A nanobody against a GIY-YIG nuclease family protein

The starting design is a nanobody that sits against a short helix and the nearby loops of its target, a GIY-YIG nuclease family protein from an Acetobacteraceae bacterium. All structures and outcomes described here are computed, and none has been checked by experiment.

Target sequence: MSEYVYFLKDAEKELMKIGISKEPLAEAKSLPVKIDLEASRVLPFPDKMMAEAVMEELVHFLKAFEHGENTGWYTTEAKDDLLGQAEQLGITVEPLLQ

Starting nanobody sequence: DVQLQASGGGSVQAGGSLRLSCVASQNIDDFINMGWYRQVPGSQRERVALINKDAIVYAGSVEGRFTISRDNAKNSIYLQMNNLKPEDSAVYYCRAVGDYAYWGQGTQVTVSS

Predicted starting complex, target first:
């Protein structure tokens, strides 16, 4: 069962949430804000340990985009930096909705 | 309403320096981040530098030559541009992100050979 690093786009604000879940669509629906499901993305991994290691590496470069401390929320332009990092690491980016 | 006023553009010869300023109409601690973008006619705007209270990000093409900074007392950010090259010629825009993204009016930078 895959673990996903997810990138959930806030439907109204210039924000996105980054986290880890086995059920990223359910995660998106549980949030207290409306998520743009079609703009949201996931990175699949075989286990949680690998997902956590990759997420830690990706968010290391996103400090300037953080909204609050340890919230998991970032300004939306962080997506461009994440796509660049994922490409350099050879990681597949998938839409949240399949 | 959030207002951003960018200034400091001008014409310089290659190797020269310019300092851009952007003054916000509110306390810049209220924004998630601020930054500078630039645009050459016919191209998309590109991020040059981004800053929040904890970190700075630069485009690779300007790293080592440009320095972004904040002055909270003046509600301002700055871009010190050193060793300017003709390819740095563009309209430079200040951007701030809070609930939404806000843009200033551009300031022209022209670097001649």
């Amino acid at each position: 069962m895959s673990e996903y690093v997810y990138f959930l786009k806030d439907a109204e604000k210039e924000l996105m949430k980054i986290g880890i879940s086995k059920e990223p669509l359910a995660e998106a629906k549980s949030l207290p804000v409306k998520i743009d499901l079609e703009a949201s993305r996931v990175l699949p991994f075989p286990d949680k340990m690998m997902a956590e290691a990759v997420m830690e590496e990706l968010v290391h470069f996103l400090k300037a985009f953080e909204h609050g401390e340890n919230t998991g929320w970032y300004t939306t332009e962080a997506k461009d930096d994440l796509l660049g990092q994922a490409e350099q690491l050879g990681i597949t980016v998938e839409p949240l909705l399949q | 309403d959030v207002q951003l006023q960018a200034s400091g553009g001008g014409s310089v010869q290659a190797g020269g320096s310019l300092r851009l300023s952007c003054v916000a109409s509110q306390n810049i601690d209220d924004f998630i981040n601020m930054g500078w973008y630039r645009q050459v006619p016919g191209s998309q705007r590109e991020r040059v530098a981004l800053i929040n209270k904890d970190a700075i990000v630069y485009a690779g093409s300007v790293e080592g030559r440009f320095t972004i900074s904040r002055d909270n007392a003046k509600n301002s950010i700055y871009l010190q541009m050193n060793n300017l090259k003709p390819e740095d010629s563009a309209v430079y825009y200040c951007r701030a992100v809070g609930d939404y993204a806000y843009w200033g009016q551009g300031t022209q930078v022209t670097v001649s050979s």

Numbering runs sequentially along each chain and follows no antibody scheme. The binder's CDR2 covers the target helix at K63, A64 and F65, using L50, N52, D54 and A55. In CDR1, I32 rests against target H67 and T75, while N33 hydrogen-bonds to T75 and the A64 backbone. Framework R47 lies against target F65 and forms a salt bridge with D81. In CDR3, R95 pairs with target E77 and D99 with K13, while V97 touches T75 and A101 touches E14. This design is the first baseline, and each new design is compared with the best one so far.

The first design changes N to G at position 52, and the predicted verdict is detrimental. Binder N52 lies against target A64 and hydrogen-bonds to the backbone of K63 and A64. Glycine has no side chain to make these bonds, and the model finds no reliable placement for the variant, so this baseline appears to depend on them.

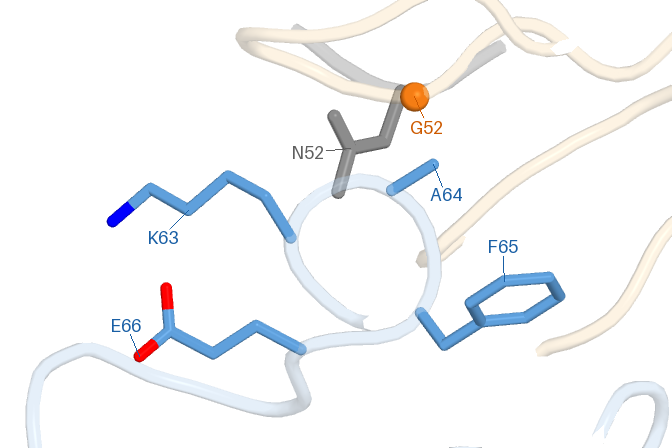
N to G at position 52 beside target K63, A64, F65 and E66, with the old side chain in gray, the new one in orange and target residues in blue. Here and below, any dashes link polar atoms that lie close in one sampled model; some don't hold up in repeat predictions, and the text doesn't count them.

Changing I to N at position 32, D to A at 54, R to Y at 95 and Y to N at 100 is predicted to hurt binding greatly. No dependable complex emerges. The set removes a nonpolar contact with target H67 and T75 and the charge that pairs with E77, among other things, and the blame cannot be divided.

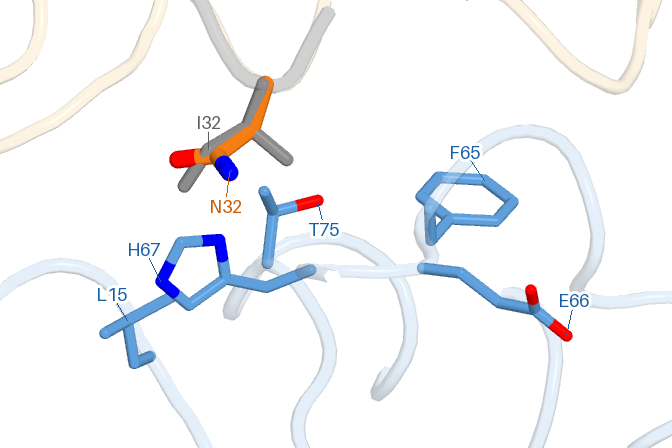
I to N at position 32, overlaid on the baseline pose, near target L15, H67 and T75.

Once N to M at position 33, L to V at 50, N to F at 52 and D to W at 54 are introduced, the nanobody becomes a far weaker binder in prediction. Its position is now uncertain. Both asparagines that bond to the target helix give way to nonpolar groups, a plausible cost, although no single change is isolated.

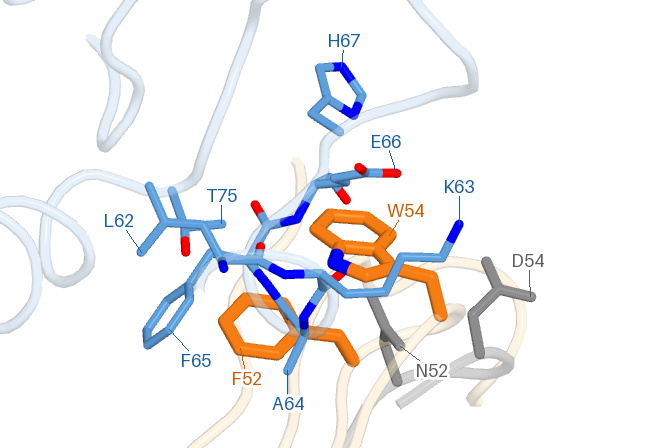
N to F at position 52 and D to W at 54, overlaid on the baseline pose, near target K63, A64 and E66.

After A to G at position 55, predicted binding is tentatively reduced. The binder's methyl group had rested on target K63 and A64, and without it the model cannot settle on an arrangement. Lost contact or a looser CDR2 could matter in this baseline.

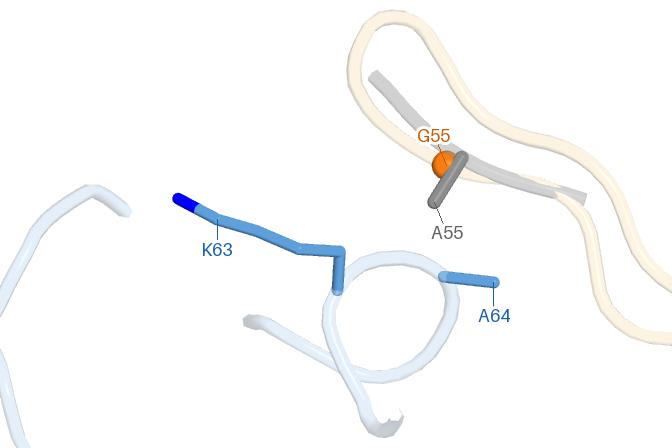
A to G at position 55 beside target K63 and A64.

It seems that D to R at position 54, V to W at 57, V to H at 97 and A to P at 101 are together favorable to predicted binding. Binder R54 lies against target E69, where the aspartate had touched K63. W57 covers target F65, which valine only grazed. H97 keeps the contact with target T75, reaches E14 and hydrogen-bonds to its backbone, while P101 preserves the contact with E14. Elsewhere, binder R47 gains a hydrogen bond to the target E77 backbone and L50 leaves A64. Better charge matching, aromatic contact and new hydrogen bonds may all contribute. All four changes enter the baseline.

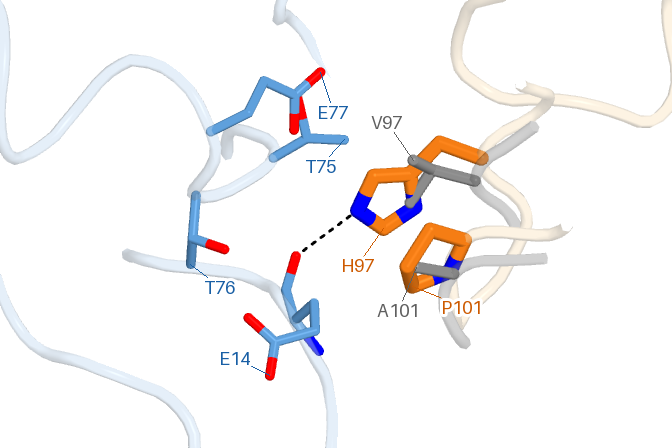
V to H at position 97 and A to P at 101, with target E14, T75, T76 and E77.

Scored in this new baseline, A to G at position 55 is predicted to be inconsequential. Glycine only brushes target K63 and A64, yet the complex holds, perhaps because the added contacts make the methyl group dispensable. The baseline keeps alanine.

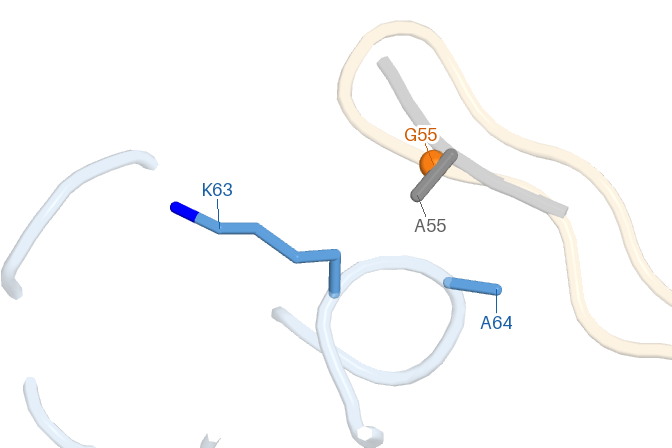
A to G at position 55 next to target K63 and A64.

The change from N to V at position 33 hurts modelled binding. Here binder N33 hydrogen-bonds to target T75, E77 and the A64 backbone, whereas valine merely touches A64. The neighbors rearrange: binder Y37 bonds to target E77, R47 trades its backbone bond there for a salt bridge, L50 shifts from E77 to A64, and A55 loses A64. These gains apparently fail to replace an amide that can both donate and accept hydrogen bonds.

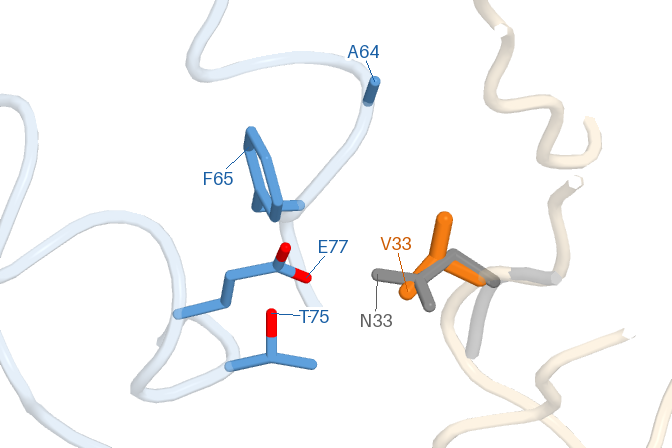
N to V at position 33 among target A64, F65, T75 and E77.

With I to S at position 56, R to T at 95, D to R at 99 and Y to K at 100, the nanobody is expected to bind far more weakly. It has no trustworthy docking position. Binder D99 had paired with target K13, and Y100 had leaned against it. Two positive side chains beside that lysine would probably be repelled, and the salt bridge to target E77 is removed as well.

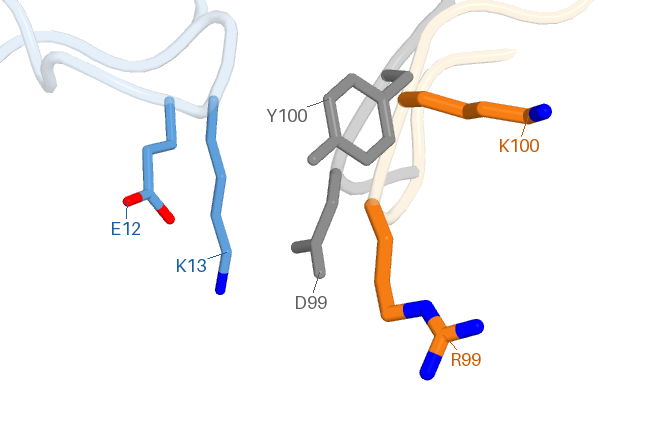
D to R at position 99 and Y to K at 100, overlaid on the baseline pose, near target E12 and K13.

Predicted binding after N to K at position 33, R to H at 54, A to E at 55 and D to Q at 99 appears sharply reduced. No placement is convincing. Likely costs include the hydrogen bonds of binder N33 and the charge pairing of D99 with target K13, but the four changes cannot be separated.

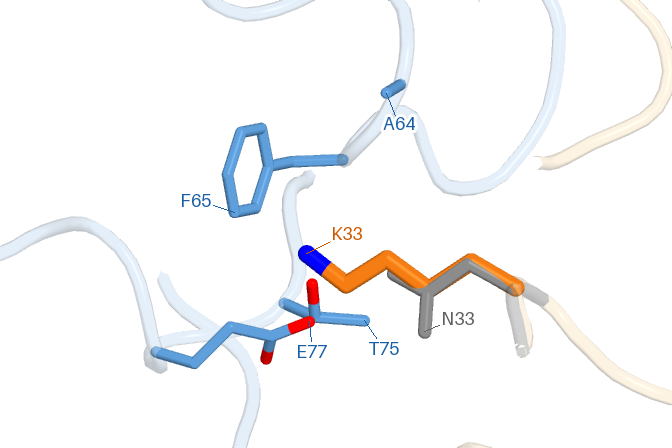
N to K at position 33, overlaid on the baseline pose, among target A64, F65, T75 and E77.

It seems that R to L at position 95 is highly unfavorable to predicted binding. Leucine cannot form the salt bridge with target E77, and the model loses its hold on the complex. Because this change stands alone, it is good evidence that the arginine is an anchor.

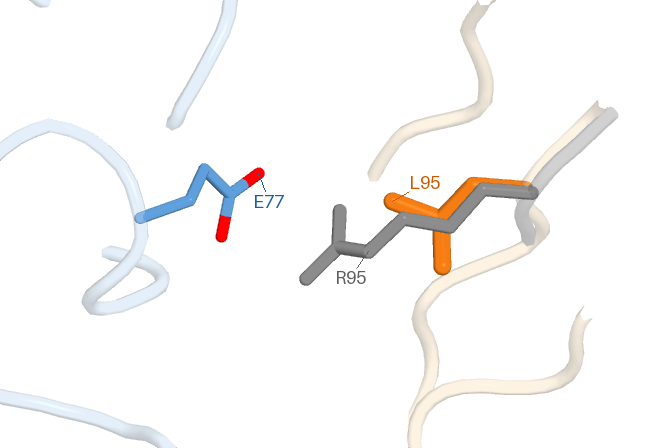
R to L at position 95, overlaid on the baseline pose, facing target E77.

For N to F at position 52, the computed verdict is strongly detrimental. The binding geometry becomes unresolved. Binder N52 sits close enough to bond to the backbone of target K63 and A64, so a phenyl ring, which offers no such bonds, probably crowds the helix.

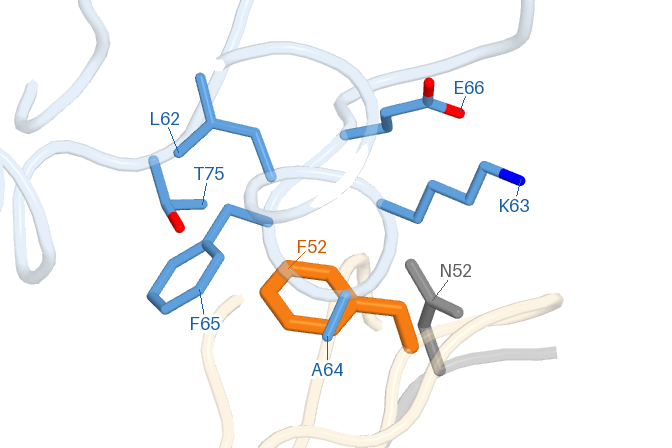
N to F at position 52, overlaid on the baseline pose, near target K63, A64, F65 and E66.

Changing R to S at position 54, A to G at 55, H to N at 97 and G to D at 98 badly hurts predicted binding. The model cannot place this variant securely. Glycine at 55 was tolerated alone, which points toward the other changes or their combination. They shorten the side chains that touch target E69, E14 and T75 and bring an acid toward an already acidic surface.

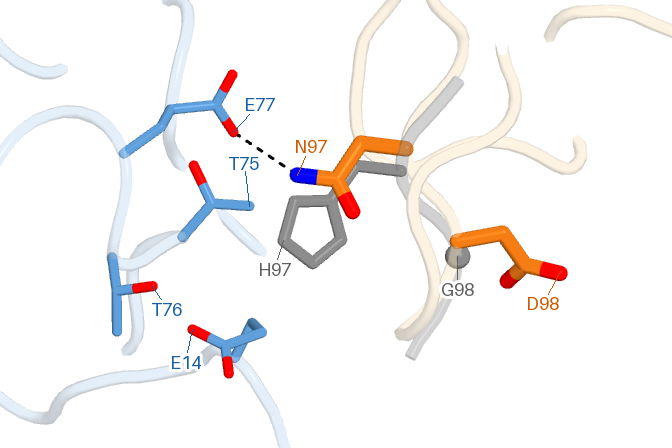
H to N at position 97 and G to D at 98, with target E14, T75, T76 and E77.

Once L to N at position 50, N to W at 52, I to E at 56 and R to H at 95 are introduced, the modelled binder is much weaker. No clear pose remains. The design combines two liabilities already seen singly, a ring at binder position 52 and loss of the arginine facing target E77, so it says little about positions 50 and 56.

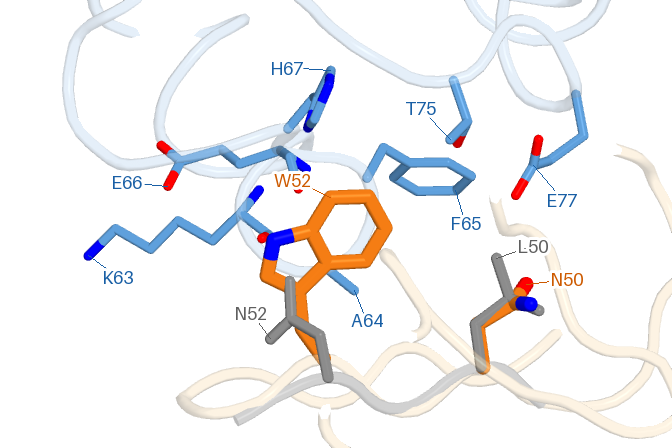
N to W at position 52 and L to N at 50, overlaid on the baseline pose, near target A64, F65 and E77.

After L to F at position 50, N to Y at 52, I to M at 56 and H to T at 97, predicted binding looks greatly reduced. The complex is again poorly defined. Two added rings may crowd the target helix around A64 and F65, and threonine may not reach the E14 backbone as histidine does.

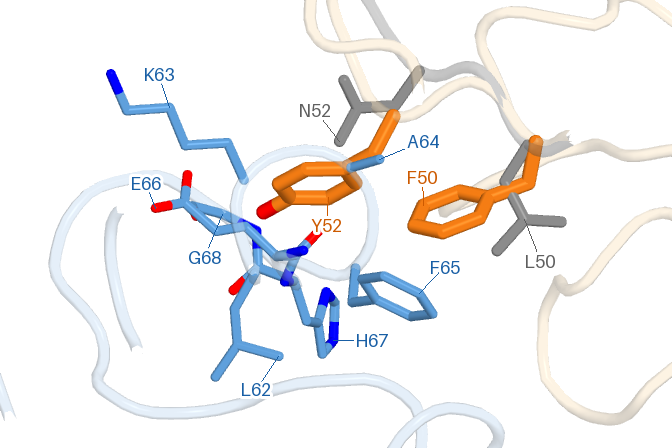
N to Y at position 52 and L to F at 50, overlaid on the baseline pose, near target K63, A64 and F65.

It seems that L to V at position 50 is highly favorable to predicted binding. Leucine touches target F65 and E77, while the shorter valine touches only F65. Binder N33 also loses its bond to the target A64 backbone. The contacts alone do not explain so large a gain, though withdrawing a nonpolar group from the charged E77 may help. V50 joins the baseline.

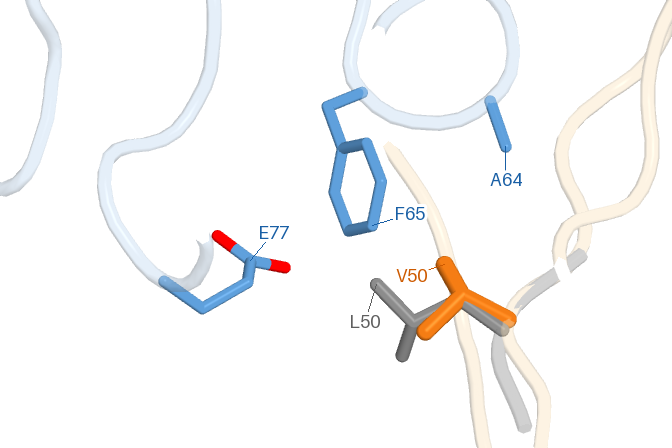
L to V at position 50 beside target A64, F65 and E77.

Scoring W to L at position 57 gives a prediction of little consequence. Leucine keeps the contact with target F65 and adds F61. Binder V50 gains contact with target A64, Y100 touches E12 and bonds to its backbone, and R47 loses some contact with E77. Either nonpolar side chain apparently serves, and the baseline retains tryptophan.

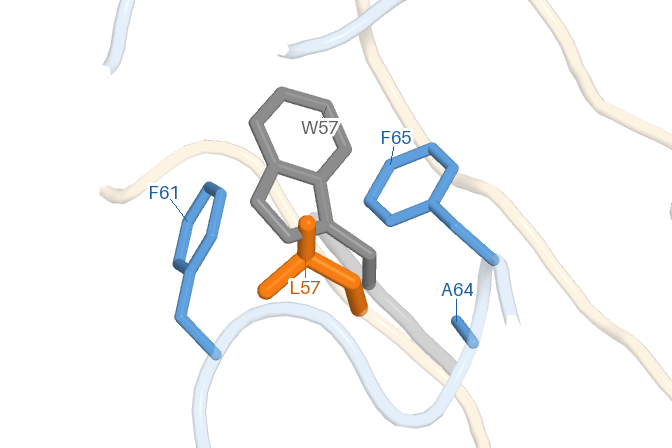
W to L at position 57 beside target F61, A64 and F65.

The change from N to G at position 52, made in the present baseline, helps predicted binding. Glycine gives up the bonds to the backbone of target K63 and A64 and only skims A64. Binder R54 now lies against target K63, despite their like charges, and Y100 bonds to the E12 backbone. The same change hurt the starting design, so a better-anchored interface may be able to spare those bonds and use the room to settle. G52 is kept.

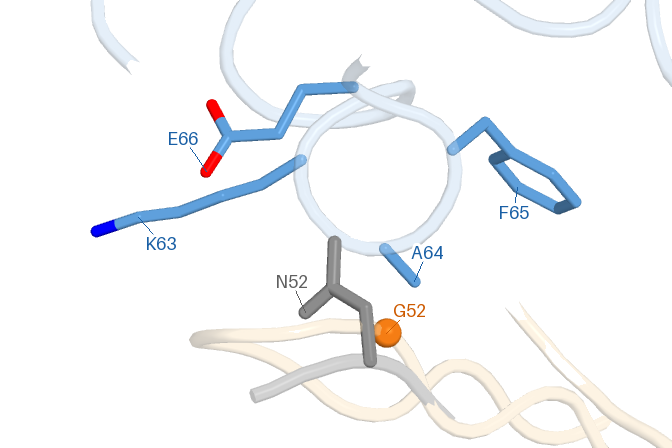
N to G at position 52 next to target K63, A64, F65 and E66.

This last design is the best overall, with a confidently modelled interface and predicted binding far better than at the start. It carries V50, G52, R54, W57, H97 and P101.

Final nanobody sequence: DVQLQASGGGSVQAGGSLRLSCVASQNIDDFINMGWYRQVPGSQRERVAVIGKRAIWYAGSVEGRFTISRDNAKNSIYLQMNNLKPEDSAVYYCRAHGDYPYWGQGTQVTVSS

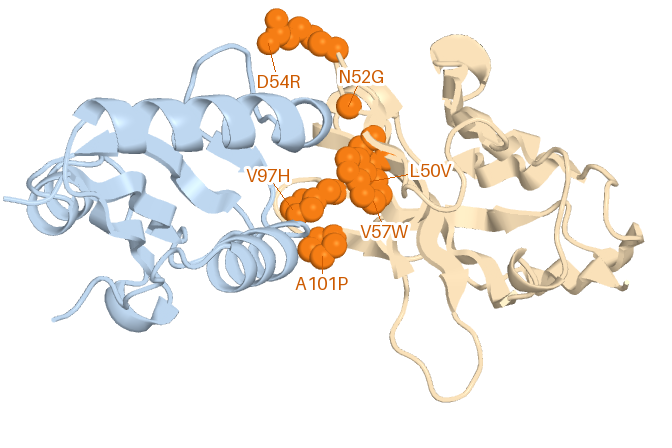
The final complex, with the target in pale blue, the binder in pale orange and side chains that differ from the start as orange spheres.

The predictions favor a binder that meets this target's acidic residues with positive and polar side chains. The clearest cases are arginine at position 95, paired with target E77, and asparagine at 33, bonded to T75 and E77. In the final model, binder R47 also pairs with target D81, R54 with E66 and E69, and D99 with K13, while H97 and Y100 bond to the backbone of E14 and E12. None of these five was tested alone.

Around target F65, the predictions favor nonpolar contact of the right size: valine over leucine at binder position 50, and tryptophan or leucine at 57. Position 52 does best with a small residue, asparagine in the starting context and glycine once the rest of the interface is stronger. They disfavor aromatic rings at 52, nonpolar replacements at 33 or 95 and, less certainly, positive charges facing target K13.